Client: A lone glutamate stands out at this site, amid threonines and alanines. The target is a pilin from Gammaproteobacteria, and the binder is a nanobody.

Target: MAKSQVSRAVSESGSLKTVIEDCLNNGKTTVGEAAGECAIGATGSNILDGAAQSGETLAAGTGVPQVTLANTGAATIVATFGNSASTALKSTPTTVTWTRTTDGTWTCESTAAEKYNSSACPAA

Starting nanobody: QVQLQESGGGLVQAGGSLRLSCAVSGIDADTYYGYWYRQAPGKQRELVAIILPLDRTVYADSAKGRFTISRDNTKNTVYLQMDNLKPEDTAVYYCNARRGGVQYWGQGTQVTVSS

Modelled complex:
């Protein structure tokens, strides 16, 4: 249960890399819904916490990863387990984080117990 | 050599505040995940808060709304501001830094909250 949910969180949060690359390519370095801002458009996940950042309407019992952009081209996507996630992932705060360097390299790290992580997103 | 040194602990009455500091050396600021843990006598060490790259923060339920983790990159220091302290917050608080799968620990600072 927990291992599949970590894999799911990695995939759900990782899917946001494309919109972030597009935003940065267009010079948008602030998350939001106003003109000139990066609209993330994330879909609510029943295993994550997190409020909408760019005007998305989220179904009850869902959350989205949290995106931060910098004018340097650095970025993070932080998925925090909540809602219907396994107790193993909620009894202590657990995150999956994608980090973009200023050079455009993405890496993934997880604070979940090592036994729940994949090689694509190793322990932090 | 990476070193972490906590400070700012002490005795405080319930409802009071403390600010813990974790001076970090041997790794560059904003290249590591910053953590605060705590451990009460006879209990397991528990996570309190995380500060991630670009200063995104995550909190344990027991800390939400009362504690704030932050970082000053010019001083390479991670902070934990603890407000509205309760006797159950009494513990040794440990700073932890993680980068690339490697963990570094401080020696801890005692926080005691009297009723």
């Amino acid at each position: 249960m927990a291992k599949s949910q970590v894999s799911r969180a990695v995939s759900e949060s990782g899917s946001l890399k494309t919109v972030i690359e597009d935003c940065l390519n267009n010079g948008k370095t602030t998350v939001g819904e106003a003109a000139g801002e990066c609209a993330i458009g994330a879909t609510g996940s029943n295993i994550l916490d997190g409020a909408a950042q760019s005007g998305e309407t989220l179904a009850a019992g869902t959350g989205v990863p949290q995106v931060t952009l910098a004018n340097t081209g650095a970025a993070t996507i932080v998925a925090t387990f909540g809602n219907s996630a396994s107790t193993a992932l909620k009894s202590t705060p657990t995150t999956v984080t994608w980090t973009r360097t200023t050079d455009g390299t993405w890496t993934c790290e997880s604070t979940a117990a090592e036994k729940y992580n994949s090689s694509a997103c190793p322990a932090a | 050599q990476v070193q972490l040194q906590e400070s700012g602990g002490g005795l405080v009455q319930a409802g009071g505040s403390l600010r813990l500091s974790c001076a970090v050396s041997g790794i560059d600021a904003d290249t590591y995940y910053g953590y605060w843990y705590r451990q009460a006598p006879g209990k397991q060490r528990e996570l309190v808060a995380i500060i991630l790259p670009l200063d995104r923060t995550v909190y344990a339920d027991s800390a939400k709304g009362r504690f704030t983790i932050s970082r000053d990159n010019t001083k390479n220091t991670v902070y934990l501001q603890m407000d509205n302290l309760k006797p159950e917050d009494t513990a040794v608080y440990y700073c932890n830094a993680r980068r690339g799968g490697v963990q570094y620990w401080g020696q801890g600072t005692q926080v005691t909250v009297s009723s």

Consultant: All structures and binding outcomes here are computed estimates, and none has been measured. Numbering runs sequentially along each chain, with no antibody scheme. That glutamate is the target's E109.

Client: The binder's L54, in CDR2, rests against target T68, A70, A74, A75 and T76. Is L54Q a gain or a loss for binding?

Consultant: A predicted loss, so the starting design remains the current lead. The mutant has no dependable pose. A polar amide probably suits this methyl-rich patch less well than leucine does.

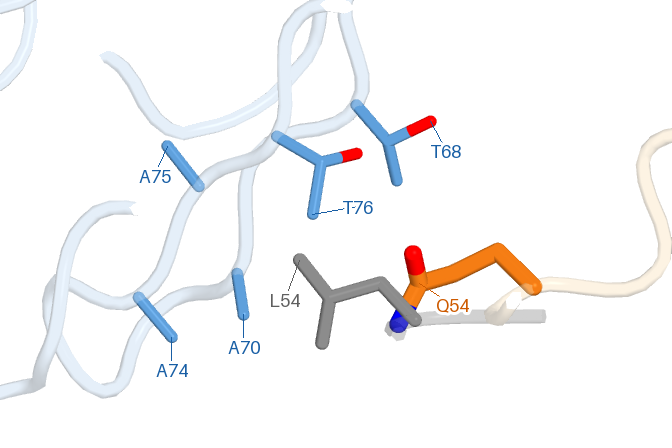
L54Q beside target T68, A70 and A74 to T76, with the old side chain gray, the new one orange and the target blue. Here and below, any dashes link polar atoms that lie close in one sampled model; some don't hold up in repeat predictions, and the text doesn't count them.

Client: Binder Y59 in CDR2 grazes target P93, and G100 in CDR3 grazes E109. How do Y59F and G100R together alter recognition?

Consultant: Predicted recognition improves, and both enter the current lead. Their contacts stay marginal and don't explain the gain. Arginine might benefit from the glutamate's charge, but neither replacement can be credited separately.

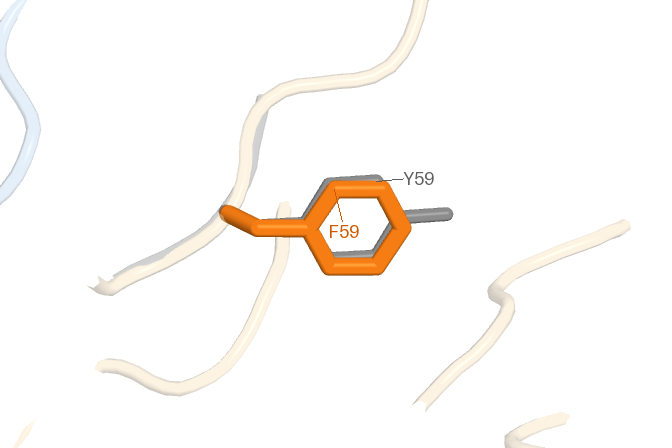
Y59F, with no target residue near enough to be drawn.

Client: Binder Y35, in CDR1, just brushes target T111. True or false: Y35K would outperform the current lead.

Consultant: False, it is predicted to underperform. Lysine forms a salt bridge with E109, while binder Y33 and P53 reach target T99, and binder L54 reaches L69. But binder Y33, L47 and L54 lose their packing on A124, P93 and T76, respectively. The rearrangement seems to cost more than the charge pair earns.

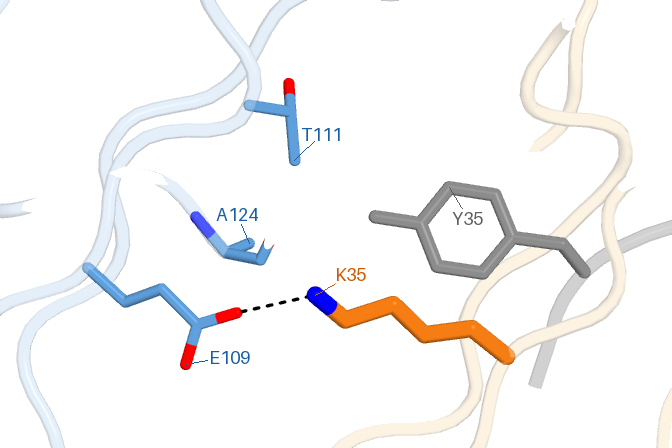
Y35K with target E109, T111 and A124.

Client: Binder R100 skims target E109, and G101 skims A123 and A124. Could R100K with G101Y weaken the interaction?

Consultant: Yes, it likely weakens it greatly, and no reliable pose emerges. Lysine keeps the charge, so the added ring is the more obvious suspect, though this pair cannot establish that.

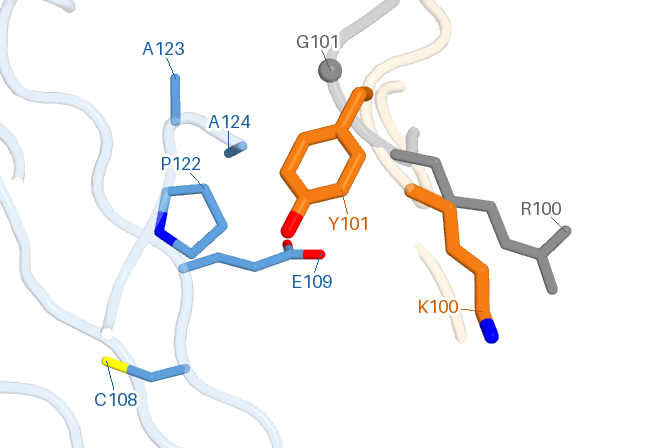
G101Y and R100K near target E109 and P122 to A124.

Client: Should I expect G101W alone, beside those same alanines, to boost binding?

Consultant: No, expect a steep decline, with the binder's placement left uncertain. Glycine probably lets CDR3 approach the end of the target chain in a way that a bulky ring cannot.

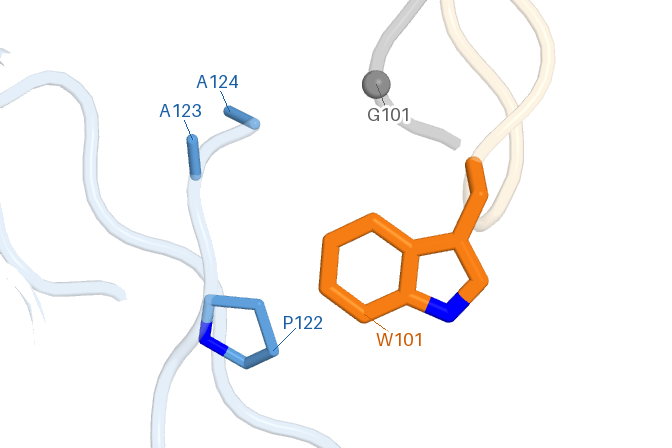
G101W near target P122, A123 and A124.

Client: In the current lead, binder Y33 of CDR1 hydrogen-bonds to target E109 and packs against it and A124. Is Y33Q a gain or a loss?

Consultant: A large predicted loss, without a credible docked arrangement. Glutamine can donate hydrogen bonds, but presumably lacks the reach and broad packing face of tyrosine.

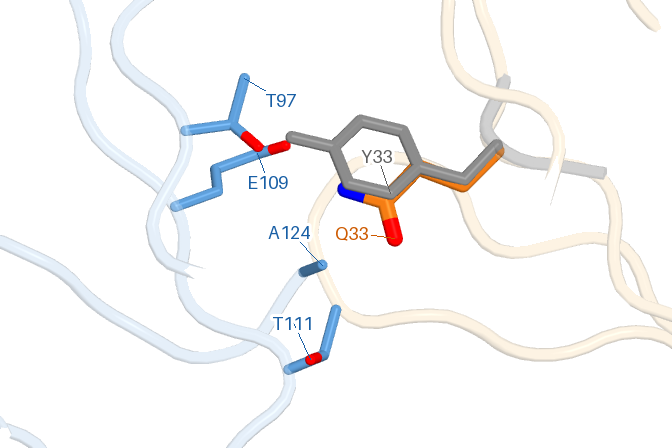
Y33Q, overlaid on the earlier design's pose, with target T97, E109, T111 and A124.

Client: Binder R56, in CDR2, packs on target Q66 and V78 and hydrogen-bonds to T68 and the V67 backbone. How does R56L alter recognition when paired with Y35H, at the position brushing T111?

Consultant: Predicted recognition worsens sharply, and the pose becomes unreliable. Leucine's side chain cannot make those hydrogen bonds, which may matter, but the histidine could also be responsible.

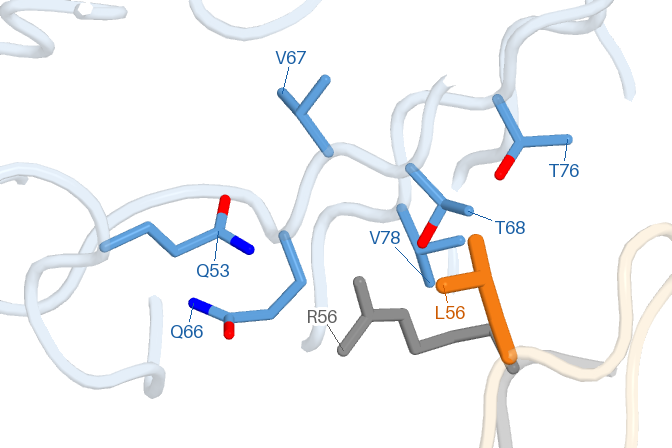
R56L among target Q66, V67, T68, T76 and V78.

Client: Binder V58, also in CDR2, sits against target T95. True or false: V58A would beat the current lead.

Consultant: False, it is expected to do worse. Alanine only grazes P93 and T95, suggesting that valine's extra methyl groups fill useful space.

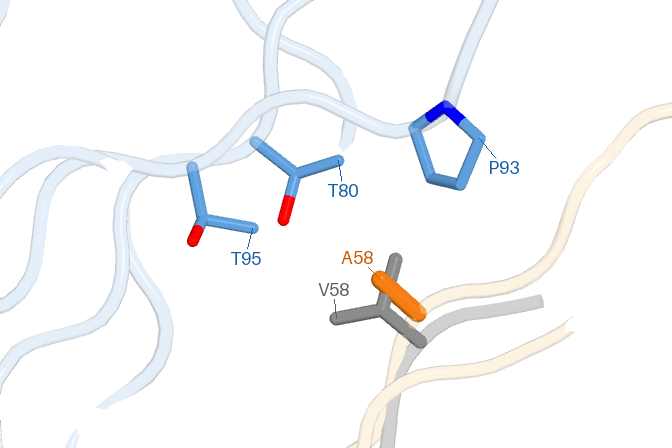
V58A with target T80, P93 and T95.

Client: Could Y33H weaken the interaction, at the tyrosine touching target E109 and A124?

Consultant: Yes, it likely does. Histidine keeps the hydrogen bond and packing with E109 but loses A124. Its predicted penalty is milder than glutamine's, so a hydrogen-bonding ring seems to do part of the job, with tyrosine's size supplying the rest.

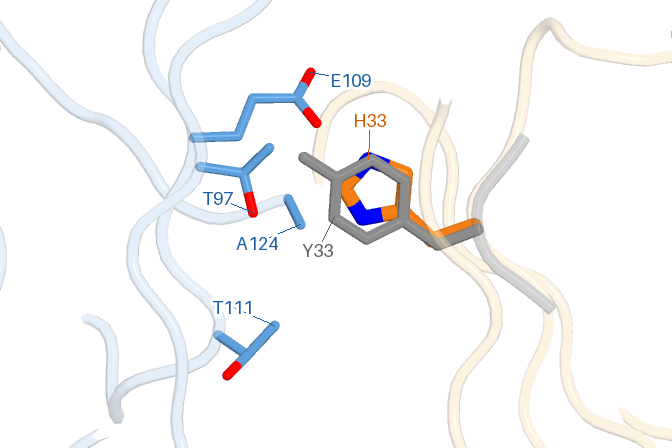
Y33H with target T97, E109, T111 and A124.

Client: Binder L54 now lies against target T68 and A74 to T76. Should I expect L54S to boost binding?

Consultant: No, expect a large decline. No convincing pose remains, and serine is probably too small and polar to cover the patch.

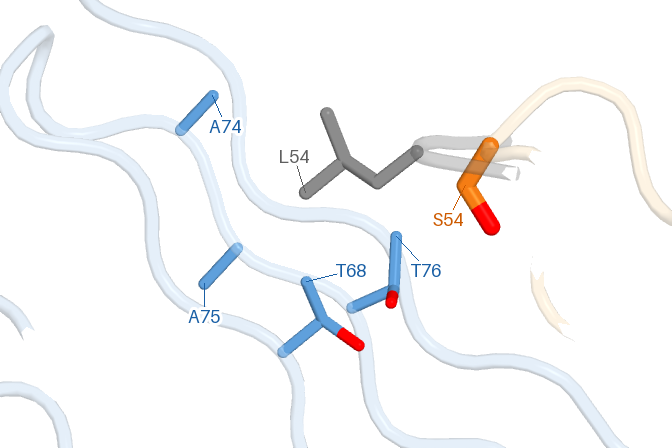
L54S beside target T68, A74, A75 and T76.

Client: And is L54Y, facing those same residues, a gain or a loss?

Consultant: A heavy predicted loss, again with no settled placement. Extra bulk apparently doesn't help, perhaps because a rigid ring fits poorly where a branched chain nestles.

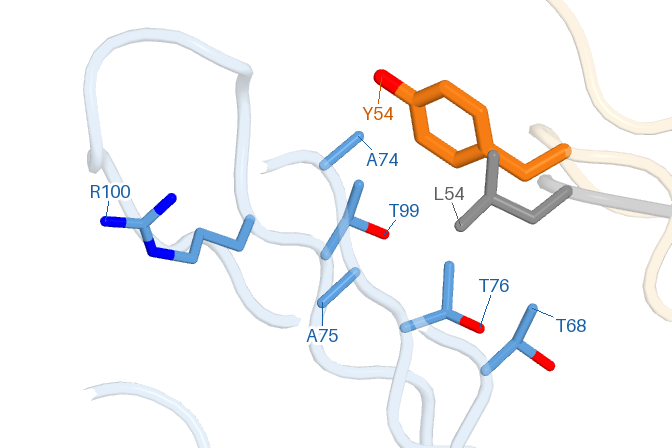
L54Y with target T68, A74 to T76, T99 and R100.

Client: Binder R56 spans target Q66, V67, T68 and V78. How does R56N alter recognition?

Consultant: Predicted recognition improves, and this mutant becomes the current lead. Asparagine gives up Q66 and V67, keeps V78, and hydrogen-bonds to both T68 and T76. Binder G101 also gains a backbone-to-backbone hydrogen bond with A124. A short amide seems well matched to the neighbouring threonine hydroxyls.

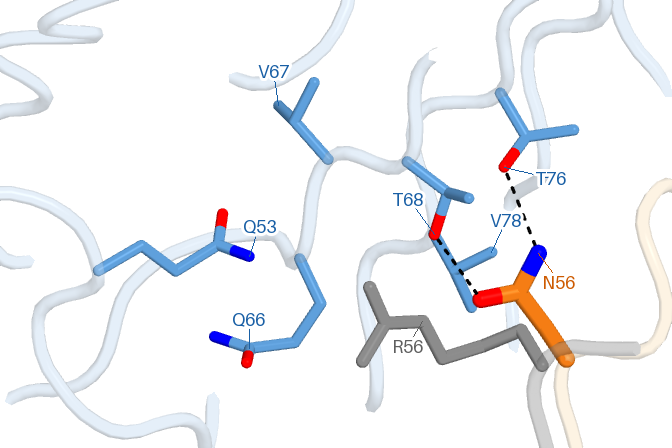
R56N among target Q66, V67, T68, T76 and V78.

Client: Here binder L54 touches target T68, A70 and A74 to T76. True or false: L54F would outperform the current lead.

Consultant: False, it is predicted to fall far behind, with no trustworthy pose. Phenylalanine is hydrophobic and lacks tyrosine's hydroxyl, so leucine's shape probably matters as well as its greasiness.

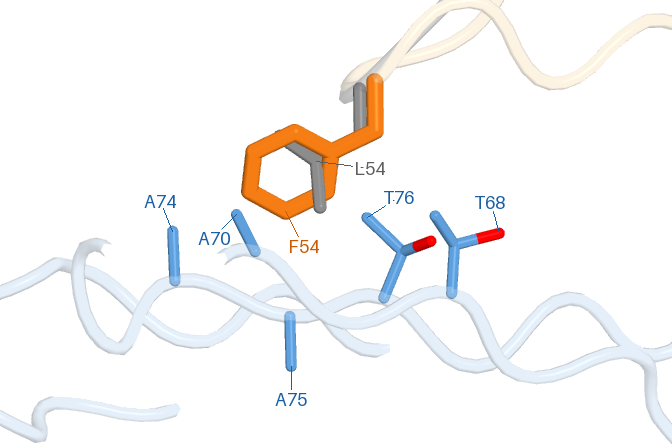
L54F beside target T68, A70 and A74 to T76.

Client: Binder I50, in CDR2, makes only glancing contact with target P93. Could I50V weaken the interaction?

Consultant: Yes, it likely weakens it a great deal. Valine holds no lasting target contact. Losing so slight a touch hardly explains the result; isoleucine may also support the binder's own surface.

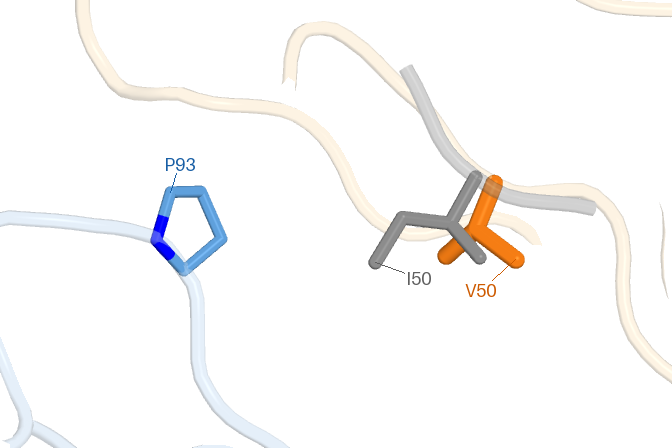
I50V near target P93.

Client: Should I expect Y35T to boost binding, at the binder tyrosine that brushes target T111?

Consultant: Yes, a large boost is likely, and it joins the current lead. Threonine has no persistent target contact, but binder R98 in CDR3 now packs on T111. A small side chain may leave room for its neighbours to settle, as tyrosine, lysine and histidine perhaps do not.

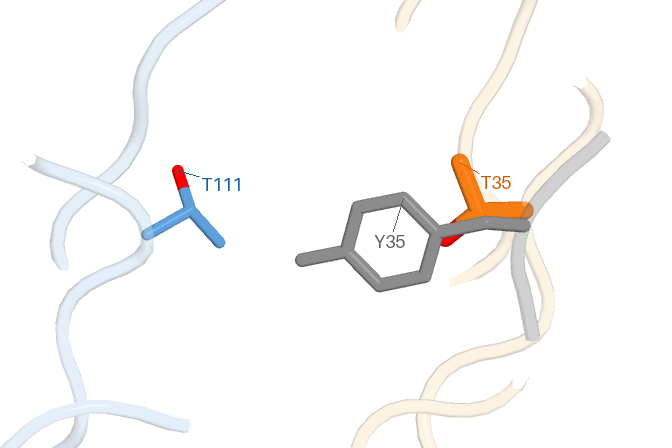
Y35T near target T111.

Client: With T35 in place, binder I50 still grazes target P93. Is I50V a gain or a loss on this background?

Consultant: A predicted loss, though less severe than before. Valine again fails to stay in touch with the target, so the preference for isoleucine holds on both backgrounds.

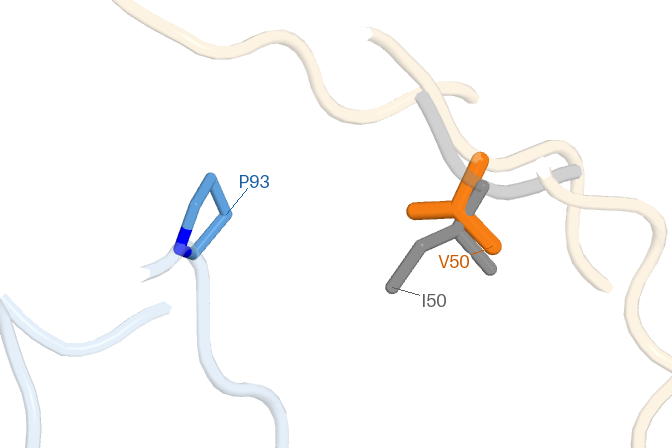
I50V in the T35 background, near target P93.

Client: Binder P53, in CDR2, lightly touches target T76 and T99. How does P53I alter recognition?

Consultant: Predicted recognition worsens greatly, even though isoleucine packs on T76. Proline restricts the backbone, and may hold the loop in the shape that presents L54.

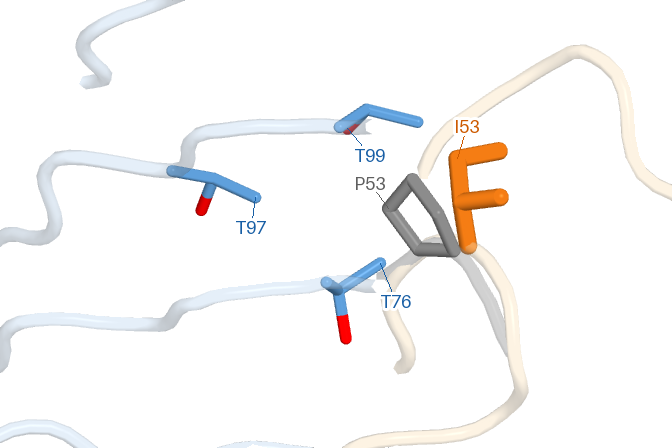
P53I with target T76, T97 and T99.

Client: Binder N56 hydrogen-bonds to target T68 and T76 and packs on V78, while G101 makes backbone hydrogen bonds with A123 and A124. True or false: N56Q with G101F would outperform the current lead.

Consultant: False, it is predicted to do far worse. Glutamine retains asparagine's contacts, adding packing on Q66 and T68 and a hydrogen bond to the Q66 backbone. Phenylalanine packs on P122, but the backbone bonds at 101 disappear, and binder R98 leaves T111. Disturbance of CDR3 would fit the G101W result, although the two replacements cannot be separated here.

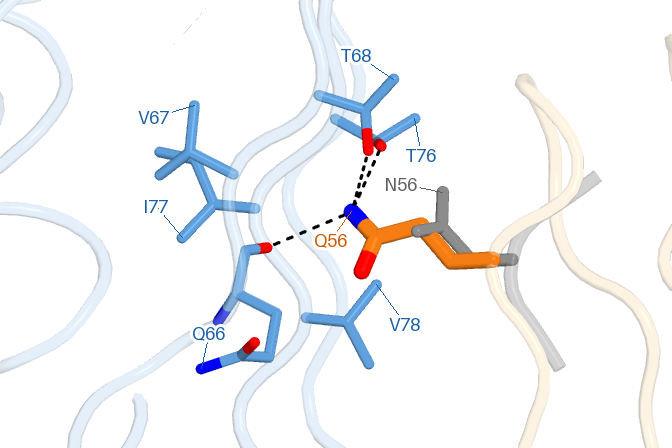
N56Q among target Q66 to T68 and T76 to V78.

Client: Which design comes out best overall?

Consultant: The one carrying Y35T, R56N, Y59F and G100R. It is predicted to bind far better than the start, with a confidently modelled interface.

Final nanobody: QVQLQESGGGLVQAGGSLRLSCAVSGIDADTYYGTWYRQAPGKQRELVAIILPLDNTVFADSAKGRFTISRDNTKNTVYLQMDNLKPEDTAVYYCNARRRGVQYWGQGTQVTVSS

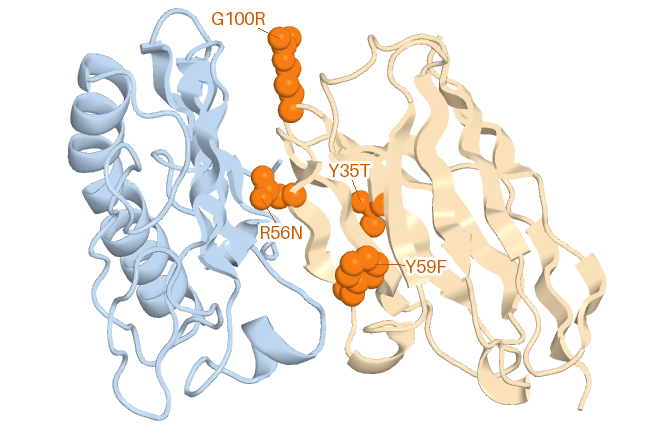
The final complex, with the target pale blue, the binder pale orange and side chains that differ from the start as orange spheres.

Client: So what does this target want from a binder?

Consultant: The predictions favor a close fit to its threonines and alanines. In CDR2, that means leucine at 54 against target T68 and A74 to T76, asparagine at 56 bonding to T68 and T76, and valine at 58 on T95. Proline at 53 and isoleucine at 50 seem to support them. Binder L52 on V78, and framework L47 and A60 on P93, add packing, though no replacement tests them.

Across the site, they favor tyrosine at 33 bonding to target E109, a small threonine at 35, R98 against T111, and glycine at 101 for backbone pairing with A123 and A124. F59 and R100 are supported only as a pair. They disfavor polar or aromatic replacements at 54, rings at 101, and smaller side chains at 33, 50 or 58. They also warn against taking a new salt bridge or extra packing for a gain when the surrounding fit may suffer.